# Changes to a minibinder against an HPF/RaiA family protein

The target is an HPF/RaiA family ribosome-associated protein from Colwelliaceae.

Target sequence: MKIKVQNDLIDIDQSITEYIQRMLRLGLSKYSTNISSINFLVSRVKEQRDKDDKHCVLTITLVNRENIVAEETQPDLNFAIDRVIQKATRKITRKLLS

Starting binder: MSEAERIAEILARIERLLDRLERKVRARLRAEAGTPAGDRLFALWEQAAAIYDQAVIYRERNAGSGNLGEVLRRLRAYYAQLEEIERELDR

Folding the sequences together gives this model.
């Protein structure tokens, strides 16, 4: 299960990247034998002075070459990460249980 | 209960135990991220995930085995390893 984190935020440092990788491993390791790759993109939505929304795109390629895409936008990065992983796991479960 | 039914049951128990471990780690990791306690929690999770992967791979490689007693014994051993991880996590 190969994980890539793409950082489009100027202020994202390595500790945030490591945290995202840990949260992905926590949420997705149960499906590791079904997952070929994981790509996580985090970006800042067009900024206003009092808005700092984060947009997360989680793309999972399954071993059967199907793609799962989930997106979430939230002002809190941790909440956006949790929500986008939850959306992705629901989609994976549906495909594996069908 | 047949050995085949016991194999299905132990696999379901492995799945439920891993789900329980994930929930316990998730509940604590967010608050403890970047700390030694968070590092310990995540290390325990990675050990559990590795044991789970081994159990899944073992089951897949032995799907056609006629020796159901050995399959059951091995899967129960994986379950016991996950239980030890849970005890460490709860400590």
């Amino acid at each position: 299960m190969k994980i890539k984190v793409q950082n489009d935020l100027i202020d994202i440092d390595q500790s945030i990247t490591e945290y995202i990788q840990r949260m992905l491993r926590l949420g997705l390791s149960k499906y590791s034998t079904n997952i070929s790759s994981i790509n996580f993109l985090v970006s800042r939505v067009k900024e206003q002075r009092d808005k700092d929304d984060k947009h997360c795109v989680l793309t999972i390629t399954l071993v059967n070459r199907e793609n799962i895409v989930a997106e979430e936008t939230q002002p809190d990065l941790n909440f956006a990460i949790d929500r986008v992983i939850q959306k992705a796991t629901r989609k994976i479960t549906r495909k594996l249980l069908s | 209960m047949s050995e085949a039914e016991r194999i299905a049951e132990i696999l379901a128990r492995i799945e439920r135990l891993l789900d329980r471990l994930e929930r316990k780690v998730r509940a604590r990791l967010r608050a403890e991220a970047g700390t030694p306690a968070g590092d310990r929690l995540f290390a325990l999770w990675e050990q559990a995930a590795a044991i789970y992967d081994q159990a899944v791979i073992y089951r897949e490689r032995n799907a056609g085995s006629g020796n159901l007693g050995e399959v059951l014994r091995r899967l129960r051993a994986y379950y016991a390893q996950l239980e030890e991880i849970e005890r460490e996590l709860d400590r």

All the complexes described here were modelled, and the binding outcomes drawn from them are predictions rather than measurements.

## R26Y

Arg26, on the binder's first helix, lay against the target's Leu26 and formed a salt bridge with its Asp82. With tyrosine there, computed binding went down sharply, and the starting design remained the baseline. The mutant could not be placed reliably on the target. Tyrosine cannot supply a positive charge for Asp82, and its rigid ring may fit poorly where a flexible chain had been.

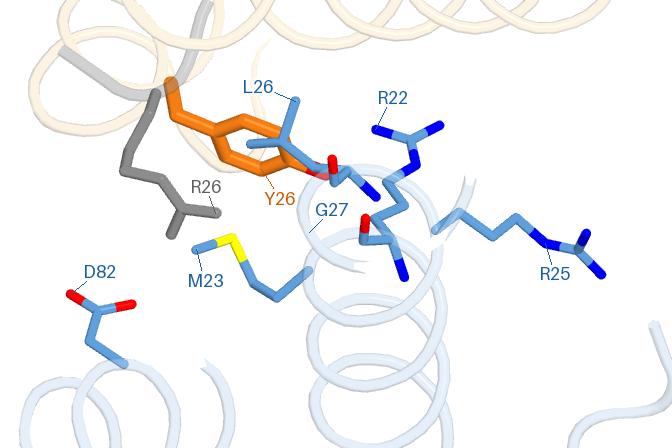
R26Y overlaid on the earlier pose, with the old side chain gray, the new one orange, and target residues including Leu26 and Asp82 blue. These views use one predicted model apiece and draw its polar contacts as dashes; the description keeps to bonds found in a majority of the models.

## E46N/D53R

On the binder's second helix, Glu46 grazed the target's Arg25 and Asp53 hydrogen-bonded to its Ser32. Replacing both was predicted to impair binding severely, and the pair was dropped. No dependable pose emerged. The changes made the binder more positive opposite a stretch carrying Arg25 and Lys30, so repulsion is plausible, though neither can be blamed individually.

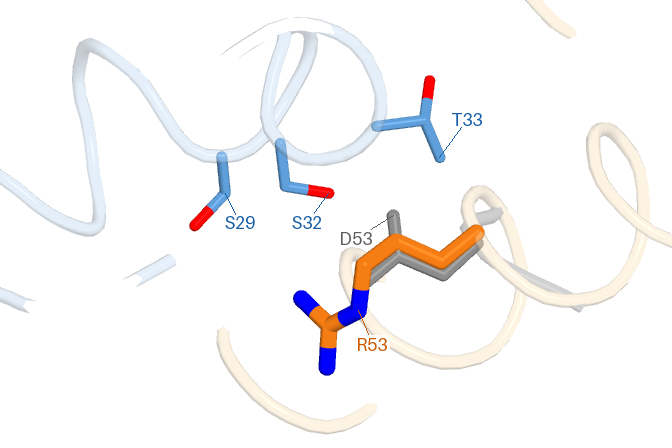
D53R overlaid on the earlier pose, with target Ser29, Ser32 and Thr33.

## D39N/E46I

This mutant replaced binder Asp39, which was salt-bridged to the target's Arg22, along with Glu46 beside target Arg25. The model found it far less likely to bind, and it was set aside. Its placement was uncertain. Removing both acids probably left those arginines without favorable charge nearby.

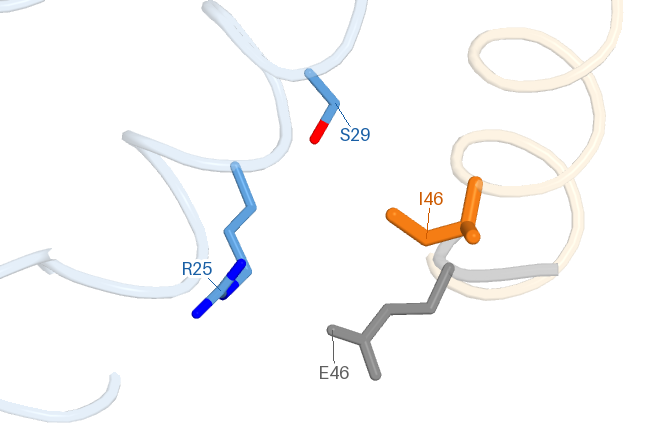
E46I with target Arg25 and Ser29.

## W45F

Trp45, on the binder's second helix, rested on the target's Leu26 and Ser29 and donated a hydrogen bond to the backbone of its Arg25. The modelled interface improved with phenylalanine, and this became the baseline. Phe45 gave up the hydrogen bond but kept the packing, while binder Glu15 settled against target Lys30 and binder Arg26 against target Met23. The smaller ring may have let the helices seat more snugly.

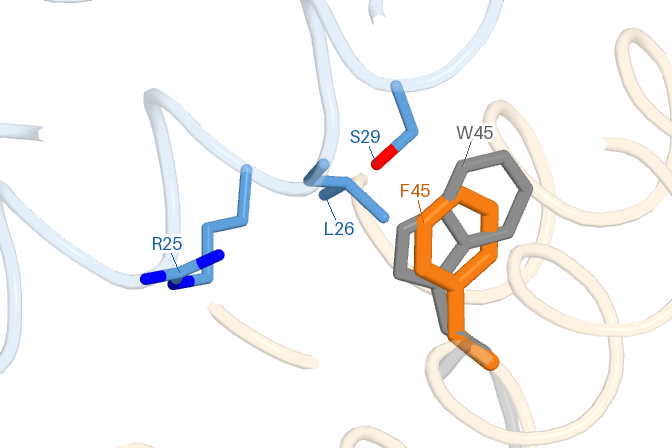
W45F with target Arg25, Leu26 and Ser29.

## L29N/Y52P

Binder Leu29 leaned on the target's Arg22, and binder Tyr52 on its Lys30. Together, the changes were predicted to be very harmful and were discarded. The model settled on no trustworthy arrangement. Proline likely disrupted the second helix as well as removing a ring, and asparagine is a poor substitute for leucine's nonpolar surface.

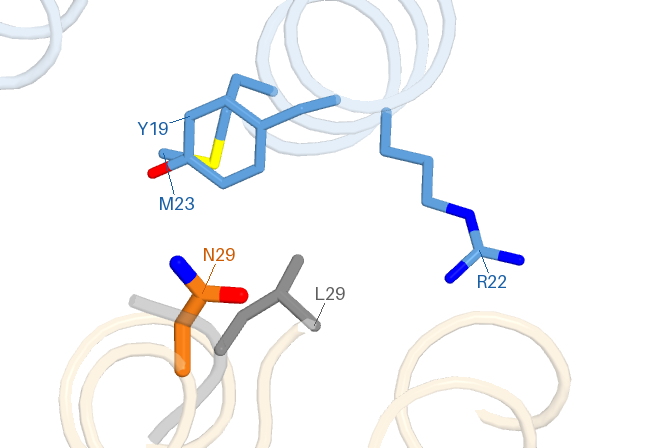
L29N overlaid on the earlier pose, with target Tyr19, Arg22 and Met23.

## E22G

Glu22, on the binder's first helix, lay alongside the target's Leu26. Removing its side chain was predicted to be harmless but brought no gain, so the baseline stood. Gly22 made only glancing contact with the leucine, suggesting that the glutamate's packing had contributed little.

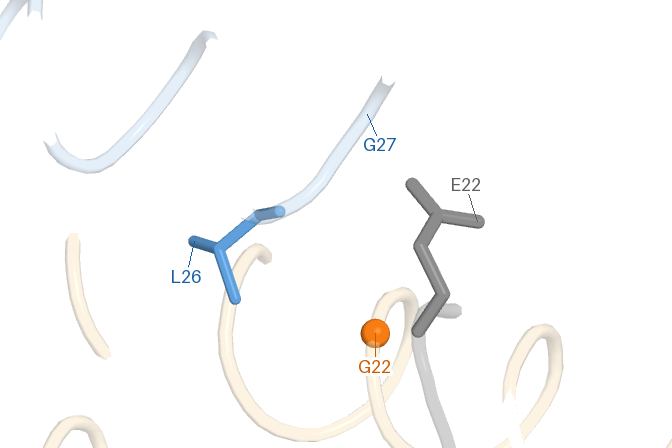
E22G with target Leu26 and Gly27.

## E15R

Binder Glu15 both lay against the target's Lys30 and formed a salt bridge with it. Reversing the charge left computed binding about level, and the change was not kept. Arg15 still contacted the lysine, which now paired with binder Glu22. That substitute salt bridge may explain the tolerance.

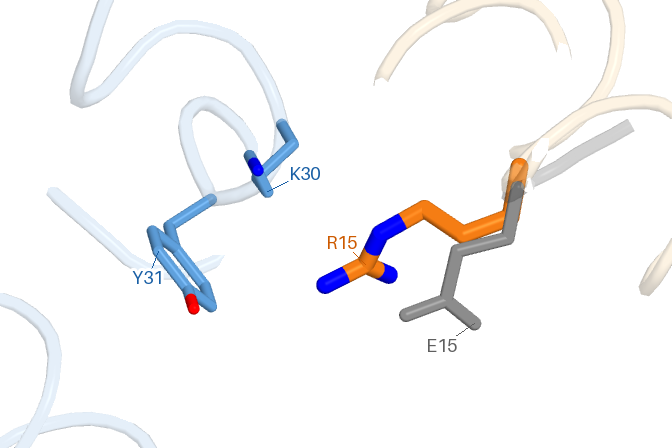
E15R with target Lys30 and Tyr31.

## L18T

Leu18, on the binder's first helix, also pressed against the target's Lys30. The modelled interface deteriorated badly with threonine, and leucine stayed. Thr18 made no lasting contact, and binder Glu15 lost its packing against Lys30 too. Lysine has a long hydrocarbon stem beneath its charge, and threonine was probably too short and polar to cover it.

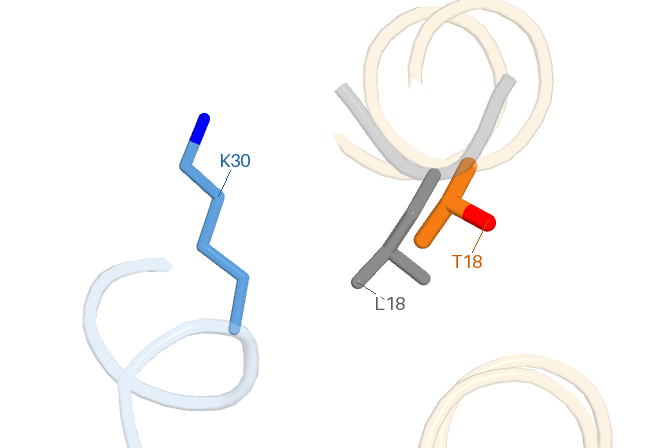
L18T with target Lys30.

## F45S/Y52W

Binder Phe45 covered the target's Leu26 and Ser29, while binder Tyr52 flanked its Lys30. This mutant was much less likely to bind, by the model, and went no further. It had no well-defined pose. Serine could have left a gap over Leu26 and tryptophan could have crowded Lys30, but their effects were not separated.

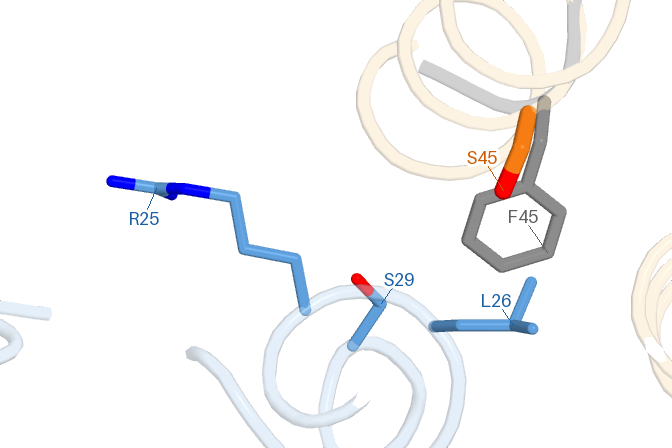
F45S overlaid on the earlier pose, with target Arg25, Leu26 and Ser29.

## F45W/A50R

Here tryptophan returned in place of binder Phe45, which touched target Leu26 and Ser29, and arginine replaced Ala50, which had no regular target contact. Computed binding went down, so the baseline held. Trp45 regained its hydrogen bond to the target's Arg25 backbone and kept Leu26 but lost Ser29, while Arg50 engaged nothing consistently. This agreed with the earlier preference for phenylalanine, although the arginine may have contributed.

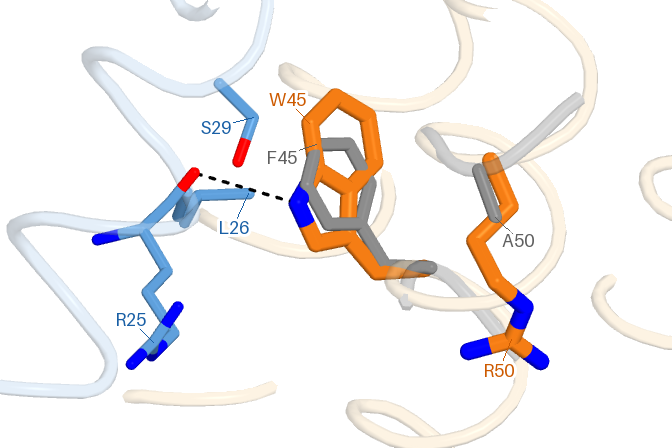
F45W and A50R with target Arg25, Leu26 and Ser29.

## F42E/E46K

Phe42, on the binder's second helix, lay across the target's Arg22 and Arg25, with binder Glu46 just reaching the latter. The pair of changes was predicted to impair binding greatly and was rejected. The binder adopted a different pose, in which Lys46 paired with target Asp82, and Glu42 touched target Phe79 while sitting close to the like charges of Asp76 and Asp82. Losing the ring and reversing a nearby charge probably undermined the original fit.

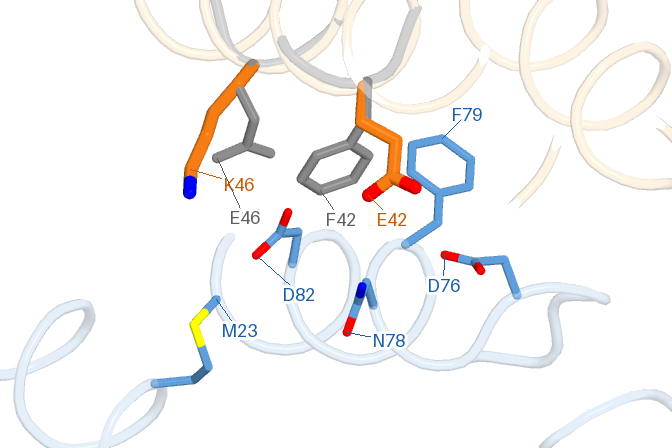
F42E and E46K, with the old binder overlaid on the new pose, near target Asp76, Phe79 and Asp82.

## L21I/I51T

Neither Leu21 on the binder's first helix nor Ile51 on its second touched the target consistently. Changing them was predicted to be harmful, and both were left as they had been. The replacements also stayed clear of the target, and binder Phe45 gained contact with target Arg25. The contacts do not explain the loss; altered packing within the binder is one possibility.

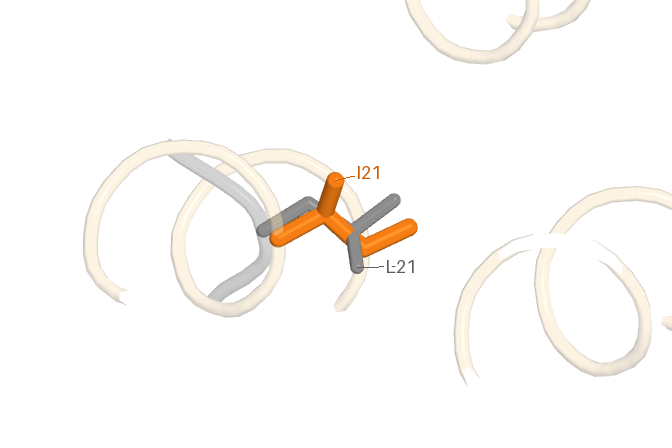
L21I, with no target residue near enough to be drawn.

## E22F/A77Q

Binder Glu22, next to target Leu26, was changed along with Ala77, a third-helix residue without any persistent target contact. Computed binding fell steeply, and the mutant was abandoned. The model could not position it with confidence. Since glycine had been tolerated at position 22, excess bulk seems likelier than loss of the glutamate, but Gln77 could equally have disturbed the binder's fold.

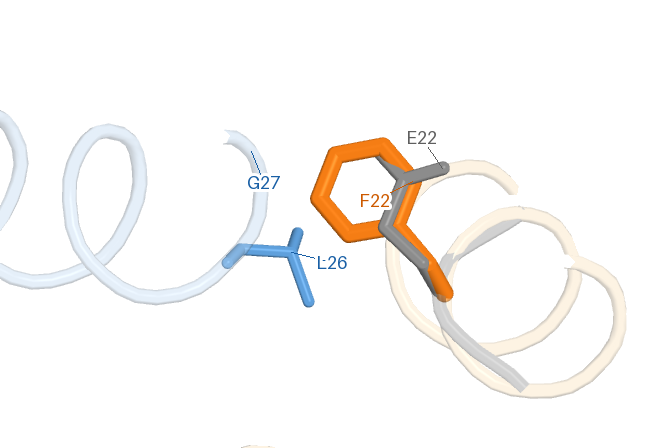
E22F overlaid on the earlier pose, with target Leu26 and Gly27.

## Y52F/D53A

Binder Tyr52 sat against the target's Lys30, and its neighbor Asp53 hydrogen-bonded to target Ser32. The double change was predicted to improve binding and joined W45F in the baseline. Phe52 preserved the Lys30 contact, while Ala53 only brushed Ser32 and Thr33. Shedding polar groups may have lowered the cost of excluding water, and alanine favors a helix, but either change could have carried the gain. The Ser32 hydrogen bond was evidently dispensable here.

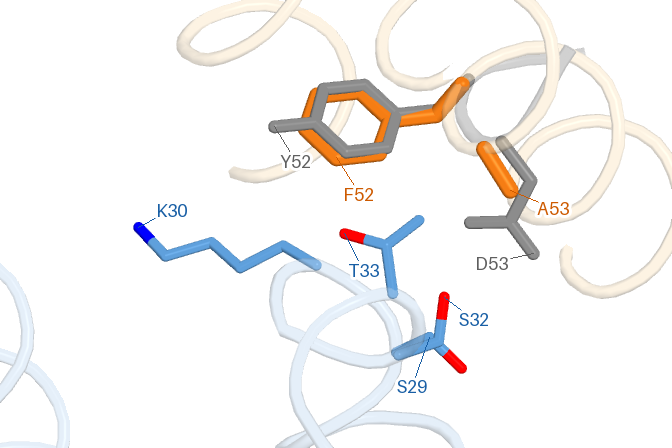
Y52F and D53A with target Ser29, Lys30, Ser32 and Thr33.

## R30K

Binder Arg30 had been salt-bridged to target Asp82 in the starting design, but in this baseline it only skimmed target Tyr19. With lysine, the modelled interface deteriorated sharply, and arginine was retained. The new side chain held no stable contact, and binder Leu29 came away from target Arg22. Arginine's longer reach may have steadied this end of the helix, though so faint a contact hardly accounts for the size of the loss.

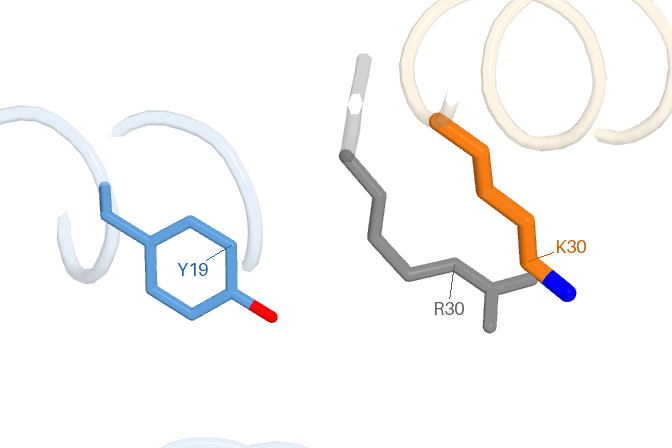
R30K with target Tyr19.

## L18N/V25I

On the binder's first helix, Leu18 met the target's Lys30 and Val25 its Leu26. The model rated this mutant far less likely to bind, and it was not pursued. No reliable complex resulted. Asparagine, like threonine before it, put a small polar group at position 18, which may have been enough; isoleucine's own effect remained unknown.

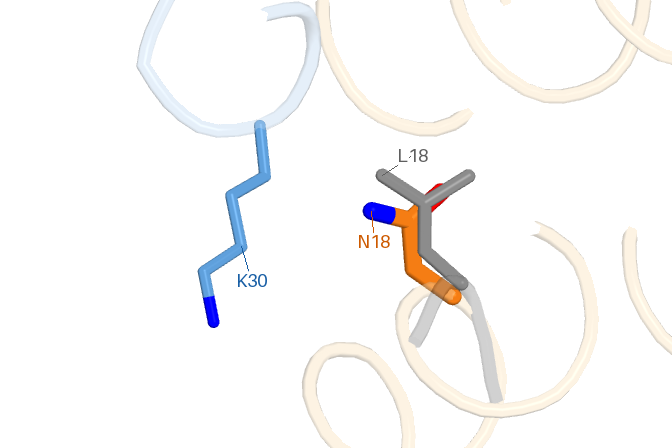
L18N overlaid on the earlier pose, with target Lys30.

## R59H

Arg59, on the binder's second helix, had no sustained contact with the target. Histidine was predicted to be neutral, and the baseline was unchanged. His59 did not engage the target either, as might be expected for a position outside the interface.

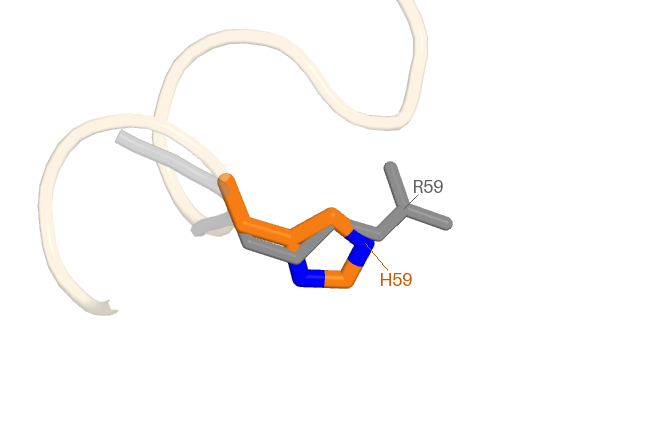
R59H, with no target residue within drawing range.

## R26K/G38A

In this baseline, binder Arg26 rested against target Met23 without its original salt bridge, and binder Gly38 lightly touched target Arg22. Computed binding went up, and both changes were kept. Lys26 stayed against Met23 and restored the bridge to target Asp82, while Ala38 still only grazed Arg22. Lysine may have positioned its charge better, and alanine may have stabilized the second helix; neither was tested alone.

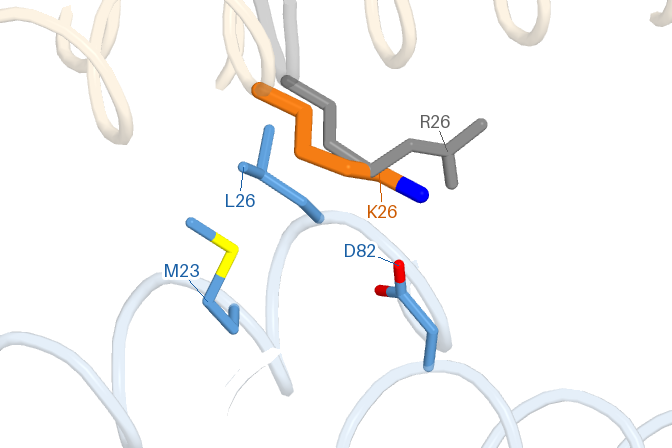
R26K with target Met23, Leu26 and Asp82.

## The resulting design

The best design carried R26K/G38A/W45F/Y52F/D53A. It was predicted to bind far better than the starting design, with a confidently modelled interface.

Final binder: MSEAERIAEILARIERLLDRLERKVKARLRAEAGTPAADRLFALFEQAAAIFAQAVIYRERNAGSGNLGEVLRRLRAYYAQLEEIERELDR

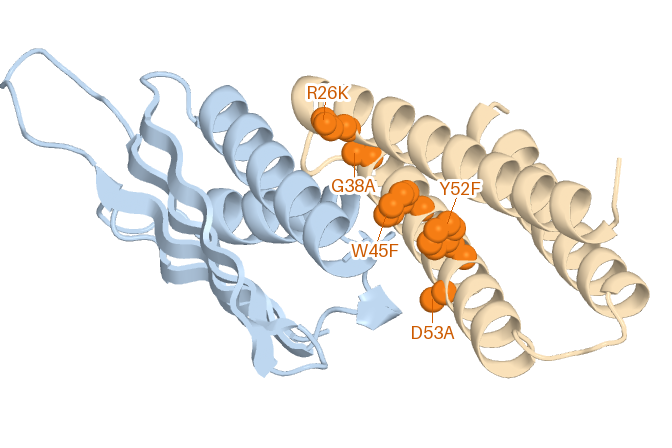
The whole final complex, with the target pale blue, the binder pale orange, and side chains that differ from the start as orange spheres.

## What this target wants from a binder

The predictions favored nonpolar cover over the target's helix around Leu26. Binder Val25, Phe42 and Phe45 gathered on that leucine, with Leu29 against target Arg22 and Met23. At position 45, phenylalanine was preferred to tryptophan despite the lost hydrogen bond. The target's Lys30 was best met by binder Leu18 and Phe52, with Glu15 and Asp19 offering salt bridges. Beyond it, the small Ala53 suited the design, and binder Val56 and Ile57 covered target Thr33.

Complementary charges flanked this packing: binder Lys26 and Arg30 faced target Asp82, and binder Asp39 faced target Arg22. Lysine and arginine were not interchangeable, since lysine accompanied a predicted gain at position 26 but gave a large loss at 30. Binder positions 15 and 59 tolerated the substitutions tried, and position 22 tolerated glycine.

The clearest things to avoid, by the model, were a short polar residue at binder position 18, tyrosine at 26 and lysine at 30. Paired changes also cautioned against polar replacements for Leu29, Phe42 or Phe45, proline in the second helix, loss of the acids at 39 and 46, and assuming that residues away from the target can be changed freely.